# Reshaping a nanobody against a Salinimicrobium protein

The starting design was a 113-residue nanobody that lay against its target using both its CDR loops and a face of its framework. The target was a cysteine-rich secretory protein family protein from Salinimicrobium, possibly a single domain of it. All structures and outcomes here are predictions, with no affinity measurements behind them.

Target sequence: MACSEDAIEEDSFLPPVSEYSLLEVELLGLVNNYRKDHGMAELGRLQEISQQAQLHSLHMAGAKEICHHNFGSRLKALKEQVGAKAMGENVAQGYRTSEAFFKAWLNSPHHKKIMEEENTHFGISAIQAEDKTYVTLIFIRK

Starting design: QVQLQESGGGLVQAGGSLRLSCAASGNIFSNNLMGWYRQAPGKEREFVAAIRSSGFTFYADSVKGRFTISRDNAKNTVYLQMNSLKPEDTAVYYCASLYGGYWGQGTQVTVSS

Structure prediction before any mutation:
């Protein structure tokens, strides 16, 4: 019945569900499950990364278009705030479930490569605007 | 049913101030990211400011230092204090509940020179 594997109190750096949407929590979990199932290290979450992702998702939701504008500024901020040495970024829009977003990235060689790279931490923001959801997922290596 | 209701828009001279309010139902306000967007005629809608239930805030560069977002969780209301207004701030301002995808109908802000 009970498993000793669940003794770890700080596996997740995401705030309680009351602070993040269900989609955000599920999508990070799908990425880490994928990495674990393929022999890669699970990523830790940092609030600073999710804050940068949120600012960008807020921008995309306003413009109603995905983009990587200000990628350099986000990297600079994360280098200063948490010592990031490298950054990857996946964006998407228009799907309705975490699984649909995840599968879309897996079906794209470029986005799949970003999810598979040697990183240490990630963060996410999903912002719903009218009929579409805009997602930014950021990976860093510290 | 009205889910989000903006108020406080109007005409103001450049350099002036306005305070926008957005009243929301509790089910779309609680534990949600609340924000303001704006759209001027012929321009794309742009992000202005957002605030988490914890009180953490985000601002577009164009309004940093001039605008302040705040929320009153007991009243299910989010506010946008707009100071040092410029003609470029003229737009319809929309309140949004960003985890749930609810948007208000907007309130007009017009800044005259």
């Amino acid at each position: 019945m009970a498993c000793s594997e669940d003794a770890i109190e700080e596996d997740s750096f995401l705030p309680p569900v009351s602070e993040y949407s269900l989609l955000e929590v599920e999508l990070l979990g799908l990425v880490n499950n994928y990495r674990k199932d393929h022999g890669m290290a699970e990523l830790g979450r940092l609030q600073e990364i999710s804050q940068q992702a949120q600012l960008h998702s807020l921008h995309m939701a306003g413009a109603k278009e995905i983009c990587h504008h200000n990628f350099g500024s986000r990297l600079k901020a994360l280098k200063e705030q948490v010592g990031a040495k490298a950054m990857g970024e996946n964006v998407a829009q228009g799907y309705r479930t975490s699984e649909a977003f995840f599968k879309a990235w897996l079906n794209s060689p470029h986005h799949k490569k970003i999810m598979e790279e040697e990183n240490t931490h990630f963060g996410i923001s999903a912002i719903q605007a009218e009929d579409k959801t805009y997602v930014t997922l950021i990976f860093i290596r510290k | 049913q009205v889910q989000l209701q903006e108020s406080g828009g109007g005409l103001v001279q450049a350099g002036g101030s306005l305070r926008l309010s957005c009243a929301a139902s509790g089910n779309i306000f609680s534990n949600n990211l609340m924000g303001w967007y704006r759209q001027a005629p012929g321009k794309e809608r742009e992000f202005v400011a957002a605030i988490r239930s914890s009180g953490f805030t985000f601002y577009a560069d164009s309004v940093k230092g001039r605008f302040t977002i705040s929320r009153d969780n007991a009243k299910n209301t989010v506010y946008l204090q707009m100071n040092s207004l410029k003609p470029e701030d003229t737009a319809v301002y929309y309140c949004a509940s960003l985890y749930g995808g609810y948007w208000g109908q907007g309130t007009q802000v017009t800044v005259s020179s």

Numbering is sequential along each chain, not by an antibody scheme. The binder's L33, F47, A50, F56 and F58 covered a helical patch formed by the target's Q51, Q54, L55 and L58. Binder R52 reached target E19 and Q54, and binder Y99 also hydrogen-bonded to Q54. The binder's L98 and W103 lay along the target's I127 to E130 stretch, while its Y37 and R45 hydrogen-bonded to the helix backbone.

## Trial 1: G100P

G100P, in CDR3, scored far below the starting design. The glycine had only grazed target Q128, and the variant could not be placed reliably. Since there was little contact to lose, the likelier cause was proline's ring, which restricts the backbone and removes its amide hydrogen.

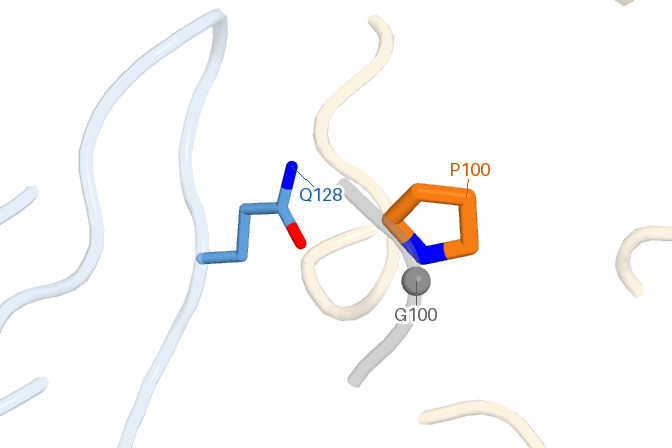
G100P beside target Q128, with the old side chain in gray, the new one in orange and target residues in blue. Here and below, any dashes link polar atoms that lie close in one sampled model; the description keeps to bonds found in a majority of the models.

## Trial 2: R52M

With R52M in CDR2, predicted affinity was much lower. Arginine had formed a salt bridge with target E19 and hydrogen bonds to the E19 backbone and to Q54. Methionine is long and flexible but has neither the charge nor the donors, which may be why no dependable binding mode emerged.

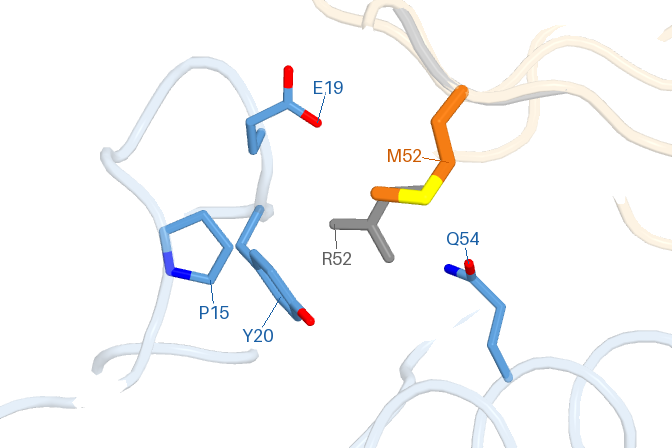
R52M, overlaid on the earlier pose, near target P15, E19, Y20 and Q54.

## Trial 3: F58D

The CDR2 change F58D greatly weakened the modelled interaction. The ring had rested across target Q51, Q54, L55 and L58, and without it the binder's placement became uncertain. A short, charged aspartate is costly to bury and probably suited this leucine-containing surface poorly.

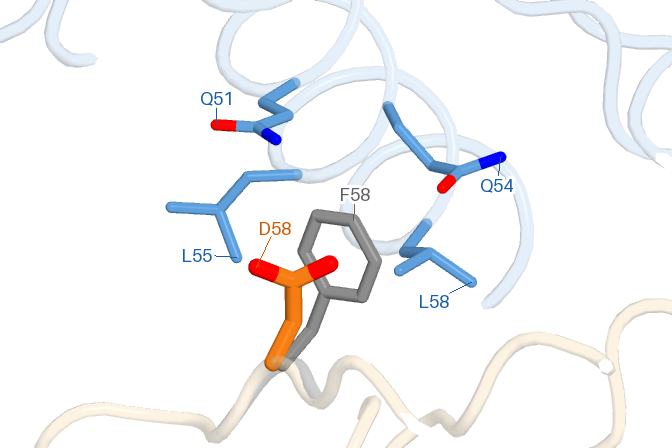
F58D, overlaid on the earlier pose, against target Q51, Q54, L55 and L58.

## Trial 4: N31Q+G100N

N31Q+G100N, in CDR1 and CDR3, outperformed the starting design in silico and became the parent sequence. Position 31 had no persistent target contact before or after, and N100 brushed target Q128 much as glycine had. Binder R52 even lost its hydrogen bond to the target's E19 backbone. The contacts did not explain the gain, and neither change can be credited alone.

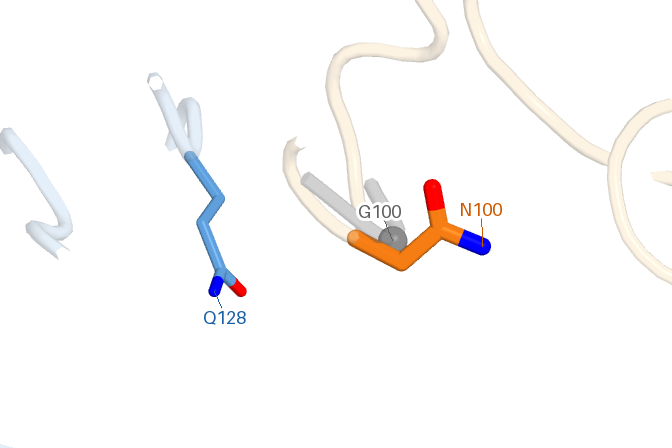
G100N next to target Q128.

## Trial 5: L33S

Predicted affinity decreased sharply with L33S in CDR1. Leucine had leaned against target Q54, whereas the serine variant found no convincing fit. A small polar side chain may have left unfilled space beside the helix.

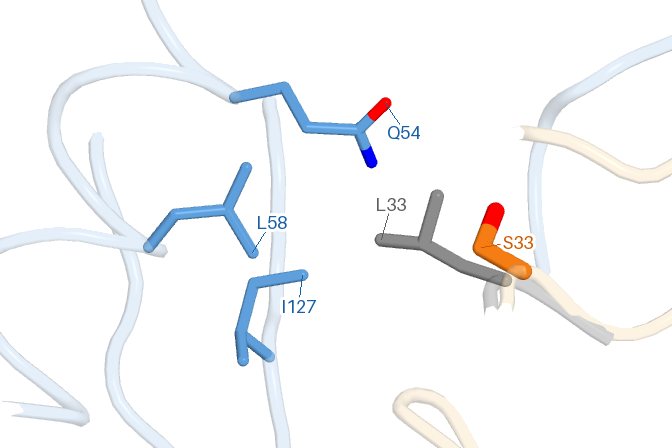
L33S, overlaid on the earlier pose, with target Q54, L58 and I127.

## Trial 6: F56N

F56N, in CDR2, scored below the parent sequence. Phenylalanine had covered target Q51, which asparagine scarcely reached. Binder R52 regained its hydrogen bond to the target's E19 backbone, but that apparently did not make up for the ring's broad surface.

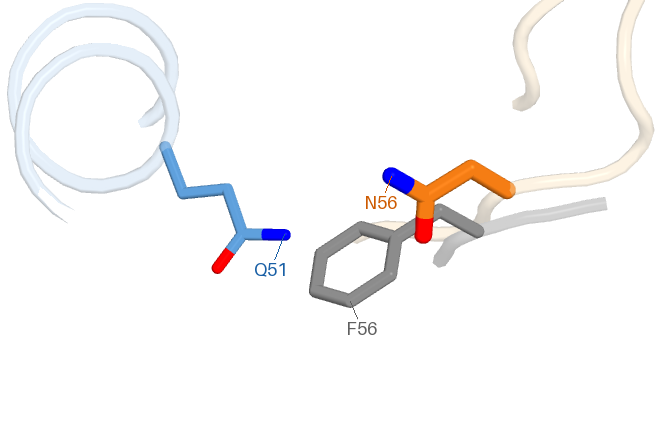
F56N beside target Q51.

## Trial 7: R52L

R52L underperformed the parent sequence in silico by a wide margin. Leucine still lay against target E19, but the salt bridge and the hydrogen bond to target Q54 were gone. Simply occupying the site seemed insufficient.

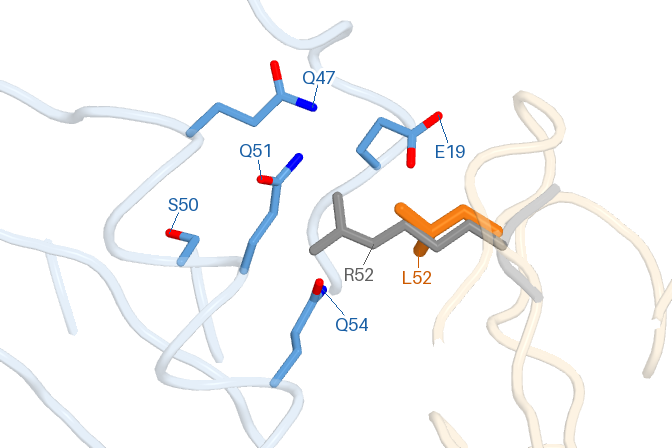
R52L among target E19, Q51 and Q54.

## Trial 8: F58L

F58L left predicted affinity essentially unchanged, and F58 was retained. The new leucine kept contact with target Q51, Q54 and L55 but not target L58, which also lost binder A50 and gained packing from binder Y37. Binder R45 settled against target G62. Set beside F58D, this suggested a need for hydrophobic bulk, though not necessarily a ring.

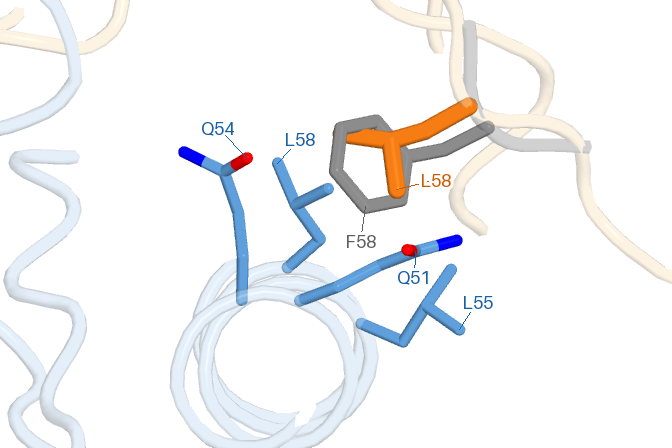
F58L against target Q51, Q54, L55 and L58.

## Trial 9: R52Q

The modelled interaction got much weaker with R52Q. Glutamine preserved both the packing against target E19 and the hydrogen bond to target Q54, leaving the salt bridge as the one missing contact. That pointed to arginine's positive charge as a major part of its contribution.

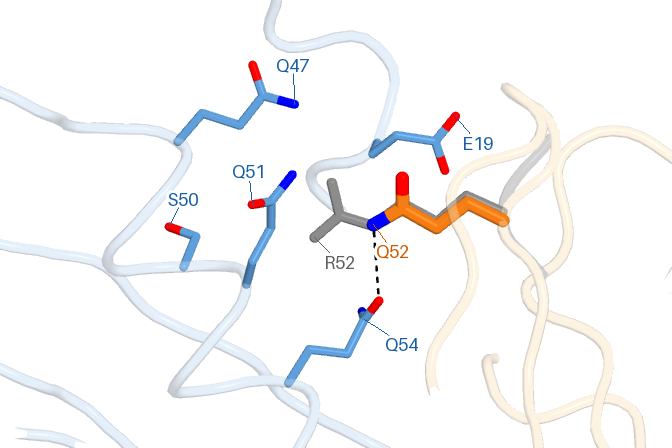
R52Q with target E19, Q51 and Q54.

## Trial 10: L33N+R52S

Together, L33N+R52S scored far below the parent sequence. Both original residues had touched target Q54, and arginine had also paired with target E19. The variant had no trustworthy pose, and this trial could not divide the damage between the two changes.

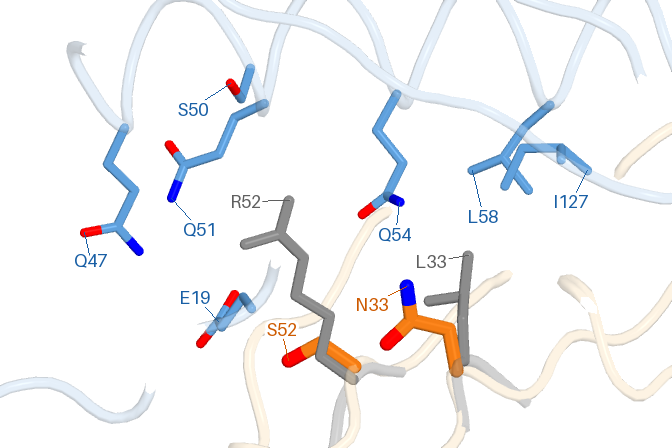
L33N+R52S, overlaid on the earlier pose, near target E19, Q54, L58 and I127.

## Trial 11: R52S

R52S alone also gave a much lower predicted affinity, again without a settled pose. Serine is neutral and was presumably too short to link target E19 and Q54. This change was therefore enough for a large loss, leaving the effect of L33N unknown.

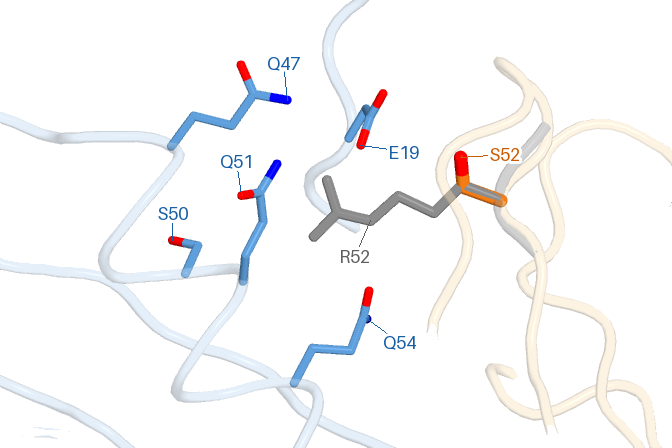
R52S, overlaid on the earlier pose, near target E19, Q51 and Q54.

## Trial 12: N100D

N100D, in CDR3, scored about level with the parent sequence and was not carried forward. Aspartate skimmed target Q128 just as asparagine had. The position seemed peripheral enough to accept a negative charge, consistent with proline's trouble lying in the backbone.

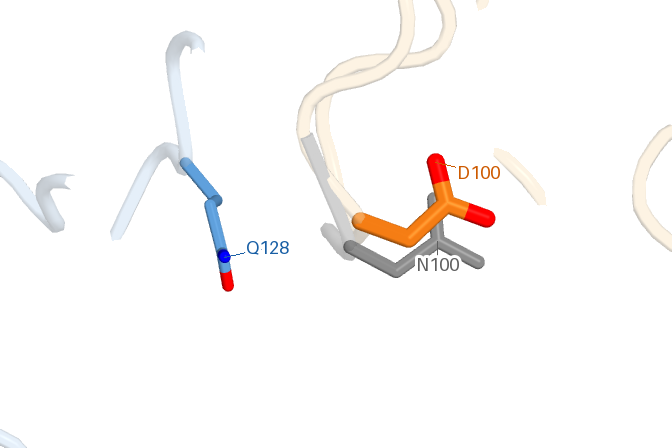
N100D beside target Q128.

## Trial 13: R52M+G101S

Predicted affinity decreased steeply with R52M+G101S, spanning CDR2 and CDR3. The arginine that held target E19 and Q54 was removed, along with a glycine lightly touching target Q128, A129 and E130, and no reliable complex formed in the model. R52M had already been very costly alone, so G101S could not be judged.

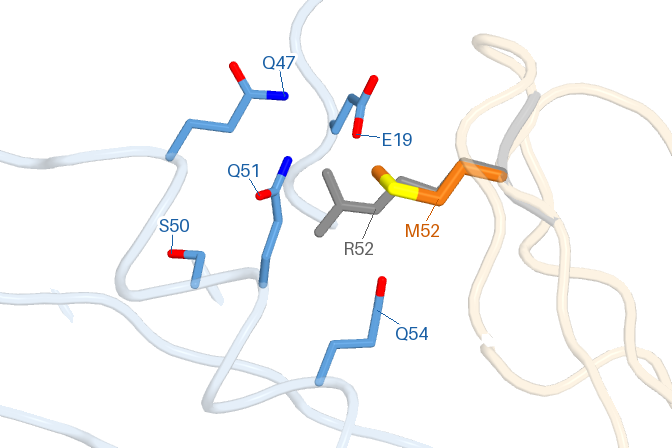
R52M, overlaid on the earlier pose, with target E19, Q51 and Q54.

## Trial 14: R52H

In silico, R52H heavily underperformed the parent sequence, and its orientation on the target was unresolved. Histidine is shorter than arginine and mostly uncharged at neutral pH, so it probably could not replace the salt bridge to target E19.

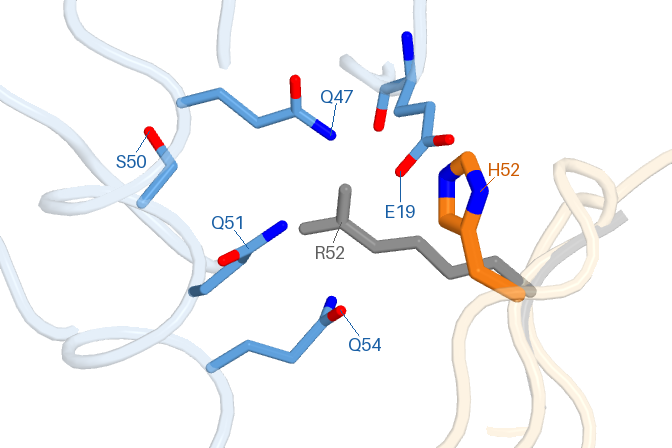
R52H, overlaid on the earlier pose, among target E19, Q51 and Q54.

## Trial 15: Y99R

With Y99R in CDR3, predicted affinity increased, and the change joined the parent sequence. Tyrosine had hydrogen-bonded to target Q54 and the E19 backbone. Arginine gave up Q54, kept the E19 bond, and added a hydrogen bond to the target's A126 backbone and a salt bridge with target E24. Binder G101 also gained a main-chain hydrogen bond with target E130. The long, positive side chain likely helped by reaching a previously unpaired acidic residue.

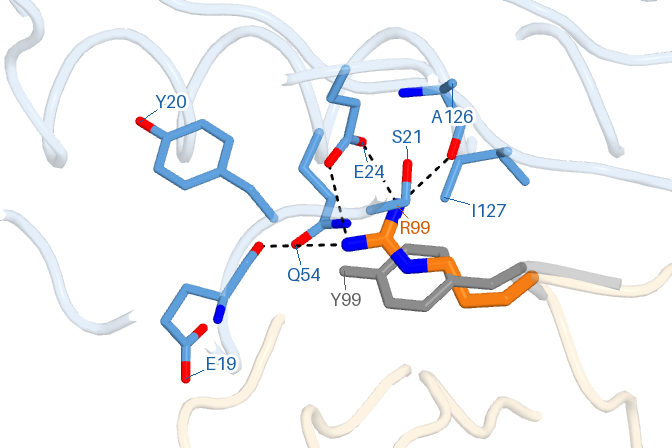
Y99R among target E19, E24, Q54 and A126.

## Trial 16: L33I

The CDR1 change L33I scored above the parent sequence and was kept. Leucine had pressed against target Q54, while isoleucine made only light contact with Q54 and I127. Elsewhere, binder R45 gained a hydrogen bond to the target's G62 backbone and packing against K64. The local contacts did not explain the gain, though the different branching may have let the framework sit more snugly.

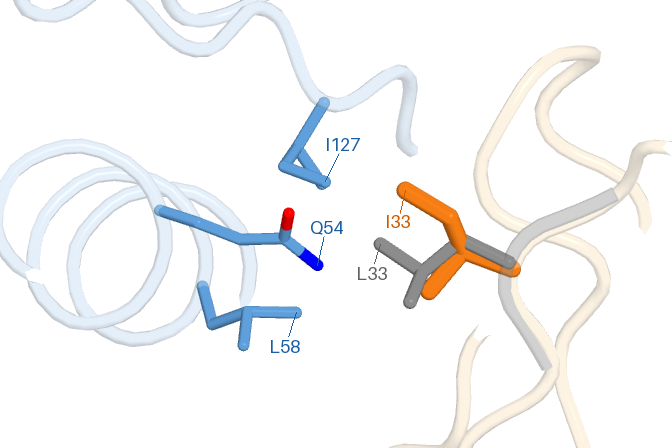
L33I near target Q54, L58 and I127.

## Trial 17: G101Y

G101Y, in CDR3, made the modelled interaction far weaker. Glycine had shared a main-chain hydrogen bond with target E130, and the tyrosine variant could not be positioned with confidence. A bulky ring probably prevented that close approach or distorted the loop.

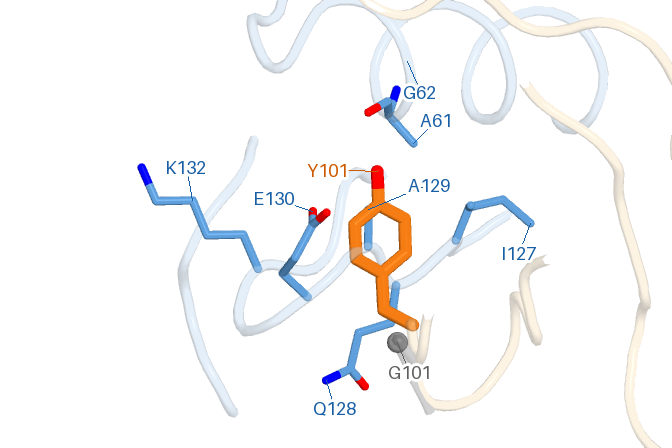
G101Y, overlaid on the earlier pose, near target Q128, A129 and E130.

## The final design and what the target favors

The best design carried N31Q+L33I+Y99R+G100N. It had a confidently modelled interface, and its predicted affinity was much higher than that of the starting design.

Final sequence: QVQLQESGGGLVQAGGSLRLSCAASGNIFSQNIMGWYRQAPGKEREFVAAIRSSGFTFYADSVKGRFTISRDNAKNTVYLQMNSLKPEDTAVYYCASLRNGYWGQGTQVTVSS

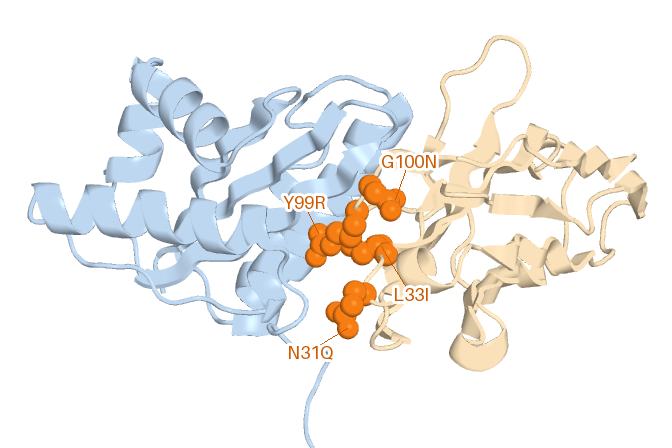
The whole final complex, with the target in pale blue, the binder in pale orange and side chains that differ from the start as orange spheres.

The predictions favor a binder that meets the target's glutamates with long, positive side chains: R52 for E19 and R99 for E24. Every replacement tried at 52 was very costly. Framework R45 paired similarly with target E130, although it was never varied, nor were the binder's contacting Y37, F47, L98 and W103.

Over the target's Q51 to L58 helix, the predictions favor hydrophobic cover: phenylalanine or leucine at binder position 58, phenylalanine over asparagine at 56, and isoleucine ahead of leucine at 33. Beside target Q128 to E130, they favor keeping glycine at binder position 101, while 100 accepts asparagine or aspartate. The binder changes they argue against are losing the charge at 52, putting small polar or acidic residues against the helix, and introducing proline at 100 or a bulky ring at 101.